# Tuning a nanobody interface against an ABM domain-containing protein

The target is an ABM domain-containing protein from Hymenobacter metallicola.

Target sequence: MDSSHVQVARVVVNATKLDQYRAALKEQVETSMRIEPGVLLLYAVADKKNLTHITLMERYASEAARQAHMKAPHFLKYRATVKEMVQSVVLVETTPIVLEAKPQRSGKF

Starting nanobody, numbered sequentially along the chain: QVQLQESGGGLVQPGGSLRLSCAASGTDSDIFILGWYRQAPGKERELVASISAGGFTNYAESVEGRFTISRDNVKNTLYLQMNSLKPEDTAMYYCRDAYDPSWGQGTQVTVSS

Modelled complex:
């Protein structure tokens, strides 16, 4: 039985707040990957044809790890910071088909 | 943390209307994106409508034009006005902040002739 959890978040952001949103999101993601062992992957991408449409791929070690992440101080800070910047969020639970990634050197952007 | 309690469900004929209420208690600083979700028997929960802190609304395609989400900041209450109800709208309805990991008991809406 696979106890890990994978979900997709689809976020629409106010166009005039994109830079502020992306900075807040980057800080939250980098903190989570550094200090939460139960957060295994957080990838965030924007649609090139509409930068206000952002998709996150999220992988957690367990449902408990996902719930701990949503209560973490840095995540709550992110929510407070972006509260007026975000127009919608849809969280999609998924059934993984395959989960593969190669190790990466830091600074891959 | 905010606590959310659903009410207003019931039995209604096709073409009828219902208004669901979601009473919030606790601090507003925890509220991010409020939404109505529904789960029909044997199906996954789905987002029906959402409203952001800034008042931006979003609707599922299947309910657009028939349902209206609104928020009364004085009463601290979220509403879902459901018009032109169809048998396909039969479900348990829940209100929740998008990032809240827990679900309430919901309120049942049954649309049958």
């Amino acid at each position: 039985m696979d106890s890990s959890h994978v979900q997709v978040a689809r976020v629409v952001v106010n166009a005039t707040k994109l830079d502020q949103y992306r900075a807040a999101l980057k800080e939250q993601v980098e903190t989570s990957m550094r200090i939460e062992p139960g957060v295994l992957l957080l990838y965030a991408v924007a649609d090139k044809k509409n930068l206000t449409h952002i998709t996150l791929m999220e992988r957690y070690a367990s449902e408990a790890a996902r719930q701990a992440h949503m209560k973490a101080p840095h995540f709550l800070k992110y929510r407070a910071t972006v509260k007026e910047m975000v127009q919608s969020v849809v969280l999609v639970e998924t059934t993984p088909i395959v989960l593969e990634a190669k190790p990466q050197r830091s600074g891959k952007f | 943390q905010v606590q959310l309690q659903e009410s207003g469900g019931g039995l209604v004929q096709p073409g009828g209307s219902l208004r669901l209420s979601c009473a919030a208690s606790g601090t507003d600083s925890d509220i991010f994106i409020l939404g109505w979700y529904r789960q029909a028997p044997g199906k996954e929960r789905e987002l029906v409508a959402s409203i952001s802190a800034g008042g931006f609304t979003n609707y599922a395609e299947s309910v657009e034009g028939r349902f209206t989400i609104s928020r009364d900041n004085v009463k601290n209450t979220l509403y879902l006005q459901m018009n032109s109800l169809k048998p396909e709208d039969t479900a348990m309805y829940y209100c929740r902040d998008a990032y809240d990991p827990s679900w309430g008991q919901g309120t049942q809406v049954t649309v049958s002739s």

All structures and binding effects described here come from computed models of the complex, not from measurements.

## CDR3 and the target's helical surface

The first variant carries the nanobody mutations S52->R, D97->E and Y99->W, and is predicted to be strongly deleterious. In the starting design, S52 in CDR2 rests against target Q87, D97 in CDR3 forms a salt bridge with target R79, and Y99 lies against target M70, F75, R79, V89 and L91. Every replacement is larger, so crowding is plausible, but the variant cannot be placed reliably enough to show it.

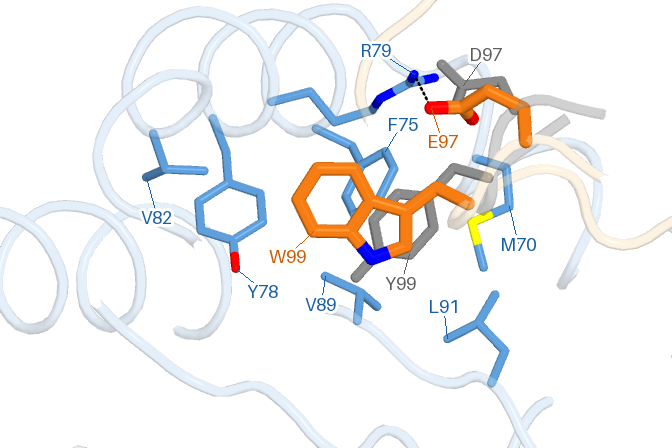
Y99->W and D97->E, with old side chains in gray, new ones in orange, and target residues including M70, F75 and R79 in blue. These views use one predicted model apiece and draw its polar contacts as dashes; the discussion ignores those that don't recur across predictions.

With F56->I, A98->G and Y99->L, again on the starting design, the modelled interaction gets much weaker. F56 originally meets target Q87, while A98 only grazes target V89 and L91. No dependable binding geometry emerges. Losing the aromatic rings may leave gaps, and glycine may loosen CDR3.

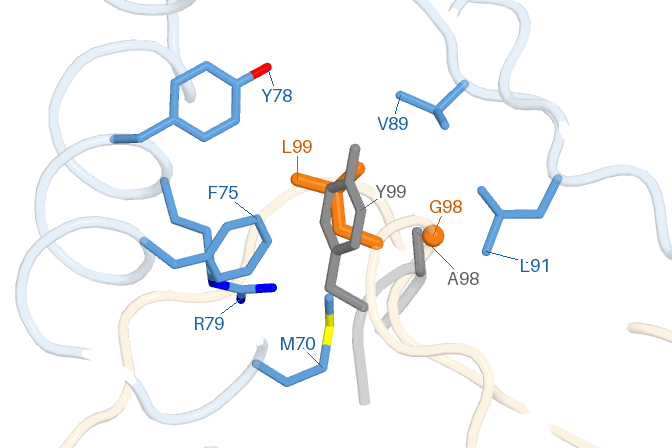
Y99->L and A98->G near target M70, F75, R79, V89 and L91.

Combining I31->E, I33->Y and Y99->A is also predicted to be strongly deleterious. In CDR1, I31 starts at the fringe of target R79 and K83, and I33 sits on target V89. The new contacts are uncertain, but alanine lacks the broad surface of Y99, and tyrosine may be too bulky at position 33.

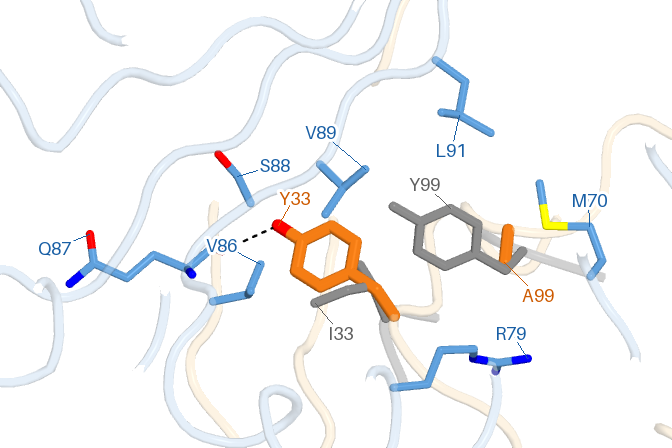
Y99->A and I33->Y with target M70, R79, S88, V89 and L91.

## The target strand and its neighboring helices

The pair I33->L and F56->Y makes the modelled interaction weaker. Y56 keeps the contact with target Q87 and adds a hydrogen bond to target N14. However, residue 33 shifts from target V89 to S88, and binder Y99 also loses touch with V89. The new polar contact may not repay the lost hydrophobic packing. Leucine and isoleucine are the same size, but their different branching can matter.

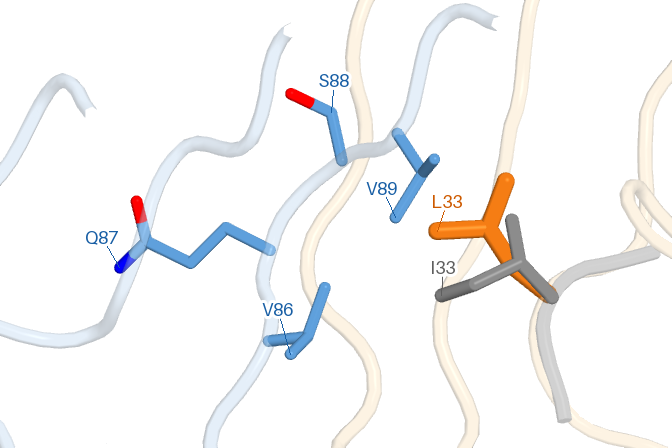
I33->L beside target V86, Q87, S88 and V89.

The next variant, G54->A with Y99->H, is predicted to be beneficial and becomes the current lead. H99 gives up the tyrosine's contacts with target V89 and L91, stays against target M70, F75 and R79, and gains a hydrogen bond to R79. A compact ring with polar nitrogens seems to suit this partly hydrophobic, partly charged patch. Residue 54 only brushes target E84 before and after, although alanine could contribute by stiffening CDR2.

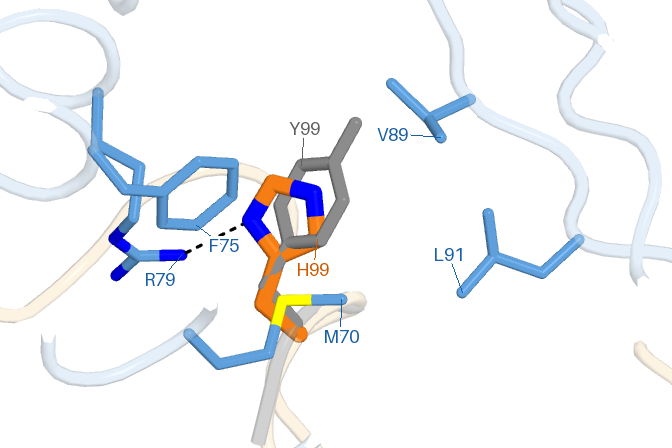
Y99->H among target M70, F75, R79, V89 and L91.

## The loops around target K83 and Q87

Adding F32->D, A53->N and P101->V to this lead makes the modelled interaction much weaker. In the lead, F32 nestles among target R79, V82, K83, V86 and V89, A53 touches target K83, and P101 meets target Q67. The variant has no trustworthy placement. Despite the positive charges nearby, aspartate is probably a poor substitute for a ring lying against valines.

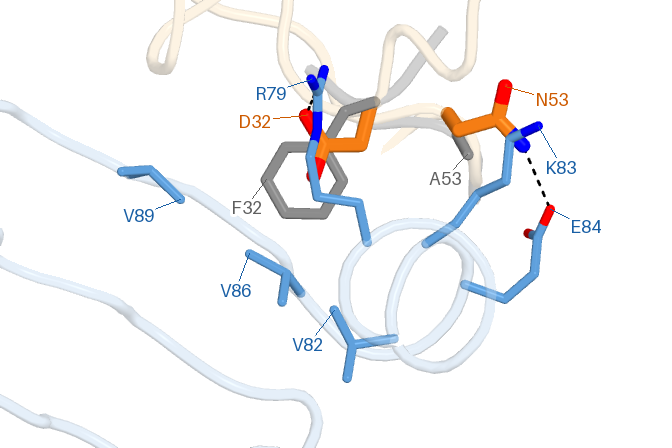
F32->D and A53->N near target R79, V82, K83, V86 and V89.

Together, D28->L, I31->L, A53->G and H99->Y are predicted to be deleterious. Residue 28 loses its backbone hydrogen bond to target K83, although binder S29 and G53 form their own, and residue 31 remains peripheral. The restored tyrosine regains target V89 and L91 but loses both packing and hydrogen bonding with target R79, which may explain part of the decline.

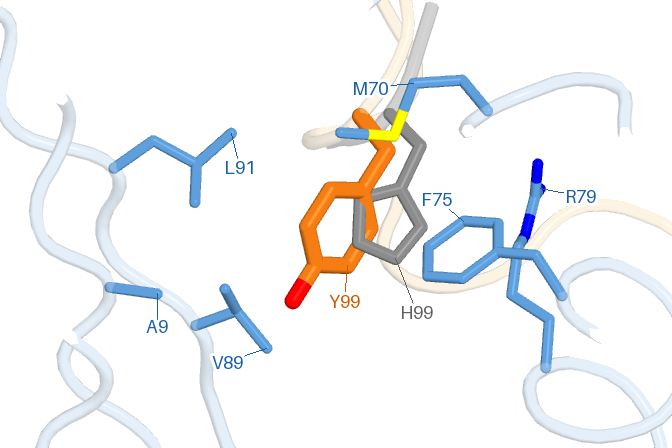
H99->Y with target M70, F75, R79, V89 and L91.

When CDR2 receives A53->G, A54->G and F56->Y, the modelled interaction gets weaker. Y56 lies on target Q87 as phenylalanine does, but the packing of A53 against target K83 fades, and both glycines merely skim target K83 and E84. Adjacent glycines also add flexibility, which may make the loop costlier to hold in place.

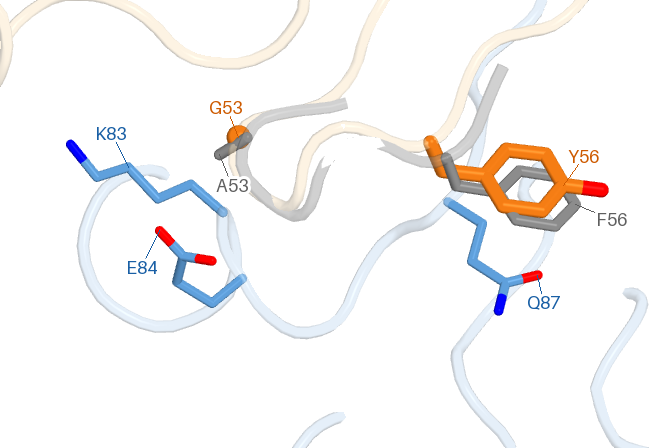
F56->Y and A53->G beside target K83, E84 and Q87.

A variant with I33->V, S52->Y and F56->H is predicted to be strongly deleterious. In the current lead, I33 contacts target V86 and V89, while S52 and F56 both meet target Q87. Tyrosine may not fit the space that serine occupies, but the new complex is too uncertain to confirm this.

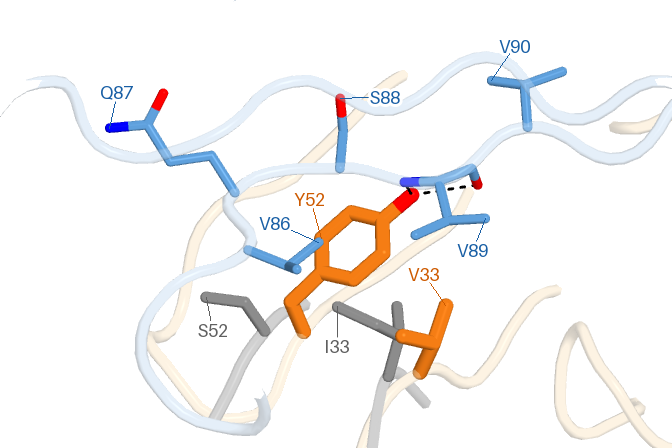
S52->Y and I33->V along target V86 to V90.

The modelled interaction also gets much weaker with I31->E, S50->H and F56->N. Beforehand, I31 is only marginally engaged with target R79 and K83, S50 has no lasting target contact, and F56 covers target Q87. No reliable arrangement is found afterward. The lost ring at 56, added bulk at 50 and new charge at 31 are all possible causes.

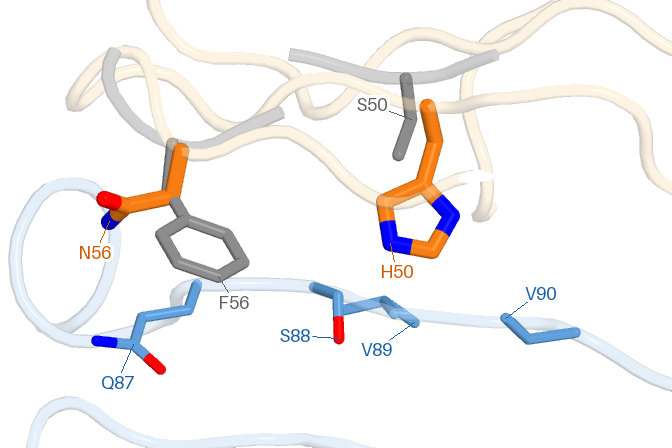
S50->H and F56->N near target Q87, S88, V89 and V90.

## The surroundings of target R79

Introducing D30->W, A53->Y, D97->H and P101->Y is predicted to be strongly deleterious. The lead holds target R79 through a backbone hydrogen bond from D30 and the D97 salt bridge, with A53 on target K83 and P101 on target Q67. The variant cannot be positioned with confidence. It plausibly suffers from adding bulky rings while removing negative charge beside a basic patch.

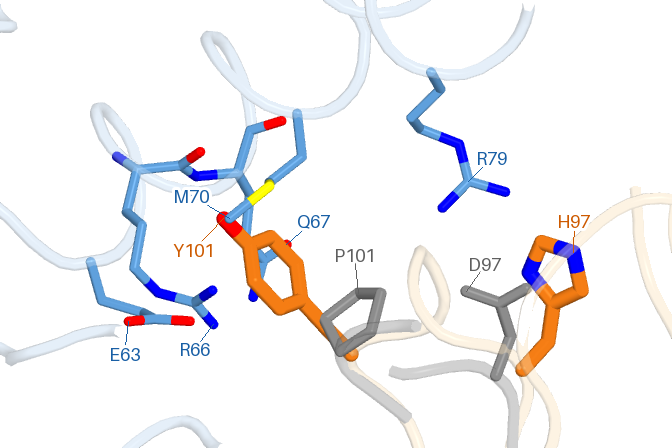
P101->Y and D97->H, with the variant laid onto the earlier design's pose, near target E63, R66, Q67, M70 and R79.

With F32->D and F56->M, the modelled interaction again gets much weaker. These mutations remove the rings that lie against the target's valine-rich patch and its Q87, and the new contacts are unresolved. Both variants containing D32 fare badly, suggesting a need for hydrophobic bulk there, though neither tests it alone.

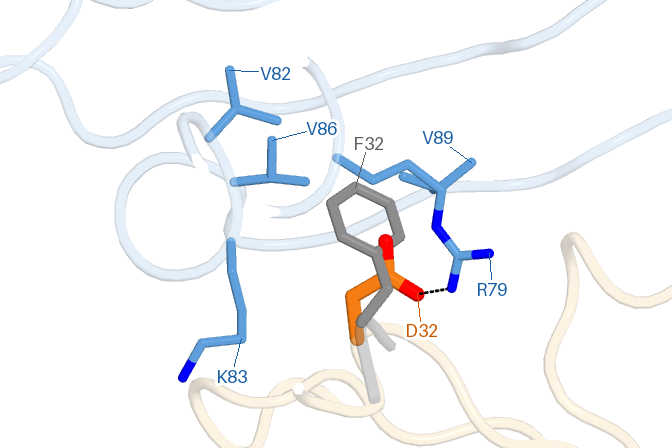
F32->D among target R79, V82, K83, V86 and V89.

## Target V89 and the edges of the interface

The combination I31->L, I33->V, F56->Y and D100->G is predicted to be beneficial, and joins A54 and H99 in the current lead. L31 stays peripheral, V33 keeps target V89 while releasing V86, Y56 stays on target Q87, and residue 100 has no persistent contact in either form. Elsewhere, binder A98 settles onto target V89, and binder R96 approaches target R66, a potentially repulsive pairing.

These contacts do not clearly explain the gain, though glycine may let CDR3 adjust. I31->L, I33->V and F56->Y each appear in earlier deleterious variants, so a combination's result is no verdict on each member.

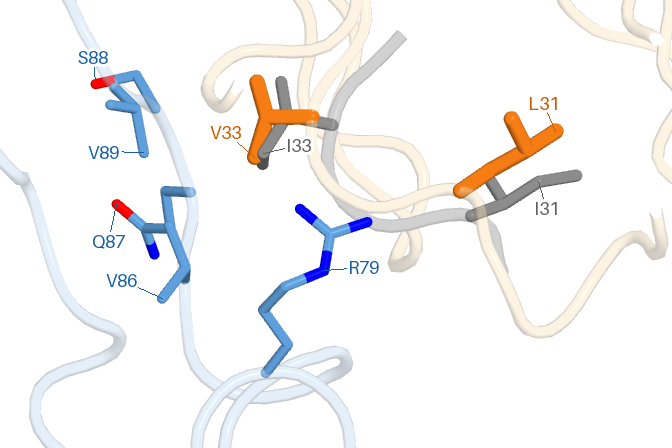
I33->V and I31->L with target R79 and V86 to V89.

Applying V33->L, A53->G and H99->Y to the new lead makes the modelled interaction much weaker. L33 spreads from target V89 onto V86 and S88, and binder framework residues Q1, L47 and W103 reach target K71, V90 and E93, respectively. Yet G53 hardly reaches target K83, and Y99 keeps target M70 and F75 while losing R79. The added contacts seem to matter less than those surrendered.

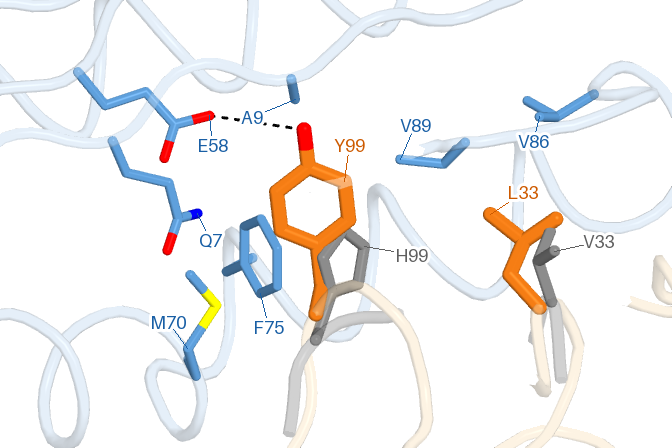
H99->Y and V33->L near target M70, F75, V86 and V89.

With L34->V, A53->P and S102->G, the modelled interaction gets stronger, and this variant becomes the current lead. P53 preserves the packing on target K83, residue 34 still makes no stable contact, and G102 now lightly touches target E63, R66 and Q67. Binder Q1 and V33 gain contacts with target K71 and S88, respectively, and binder Y37 hydrogen-bonds to the backbone of target L91. Proline may steady CDR2 while the smaller residues let the nanobody settle, but their contributions cannot be separated.

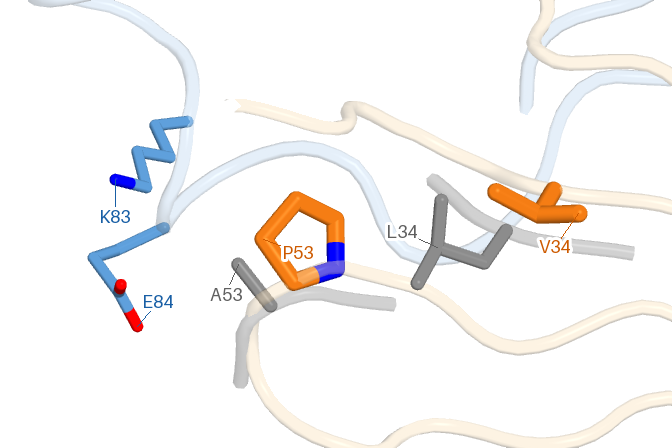
A53->P and L34->V, shown with target K83 and E84.

The set A54->G, Y56->F, H99->Y and G100->A is predicted to be strongly deleterious. F56 retains target Q87, but G54 loses the packing that A54 now makes on target E84, and Y99 again lets go of target R79. In the lead, the G100 backbone hydrogen-bonds to target R66; alanine loses this bond, perhaps because it restricts the loop's shape. Binder Y37 also loses its bond to target L91, and binder R45 its packing and salt bridge with target E93.

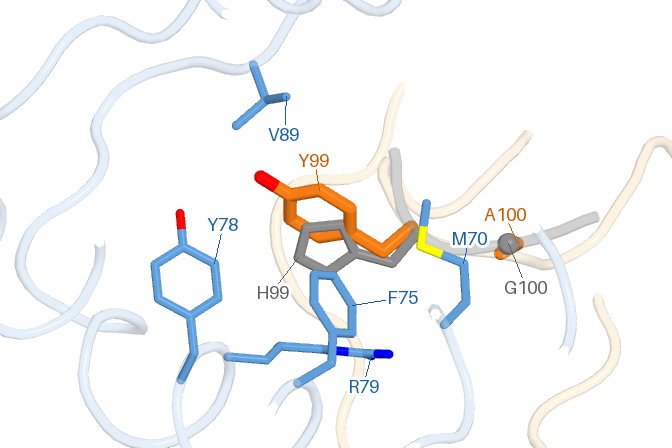
H99->Y and G100->A with target M70, F75, Y78, R79 and V89.

## The whole interface

The best design carries I31->L, I33->V, L34->V, A53->P, G54->A, F56->Y, Y99->H, D100->G and S102->G. Its interface is modelled with confidence, and its predicted interaction is much stronger than that of the starting nanobody.

Final sequence: QVQLQESGGGLVQPGGSLRLSCAASGTDSDLFVVGWYRQAPGKERELVASISPAGYTNYAESVEGRFTISRDNVKNTLYLQMNSLKPEDTAMYYCRDAHGPGWGQGTQVTVSS

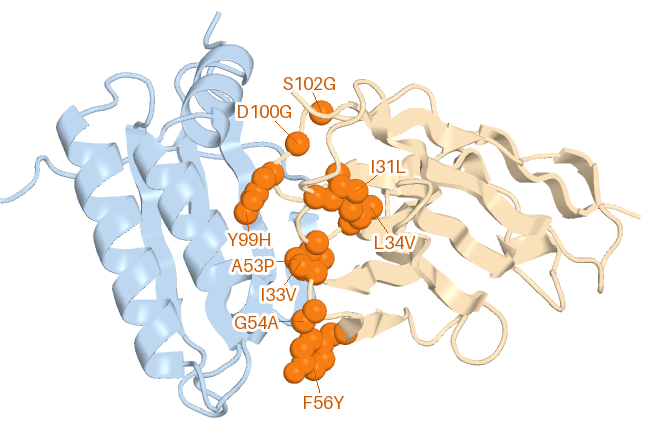
The final complex, with the target in pale blue, the binder in pale orange and side chains that differ from the start as orange spheres.

Because every variant combines mutations, the preferences at individual positions are inferences. Against the target's helices, the predictions favor histidine at binder position 99, packing against target M70 and F75 and hydrogen-bonding to R79. They also favor keeping hydrophobic F32 against target V82 and V86, and acidic D30, which forms salt bridges with target R79 and K83 in the final model.

From target K83 to V89, the favored binder has a compact branched residue at 33, a small one at 52, proline at 53, alanine at 54 and an aromatic ring at 56. Glycine suits binder position 100, whose backbone meets target R66. The framework extends the interface, with Y37 at target L91, L47 at target V90, and R45 and W103 at target E93.

The predictions disfavor combinations that put a charge at binder position 32, leucine or tyrosine at 33, bulk at 52 or glycine at 53, and those that give up the hold of H99 on target R79.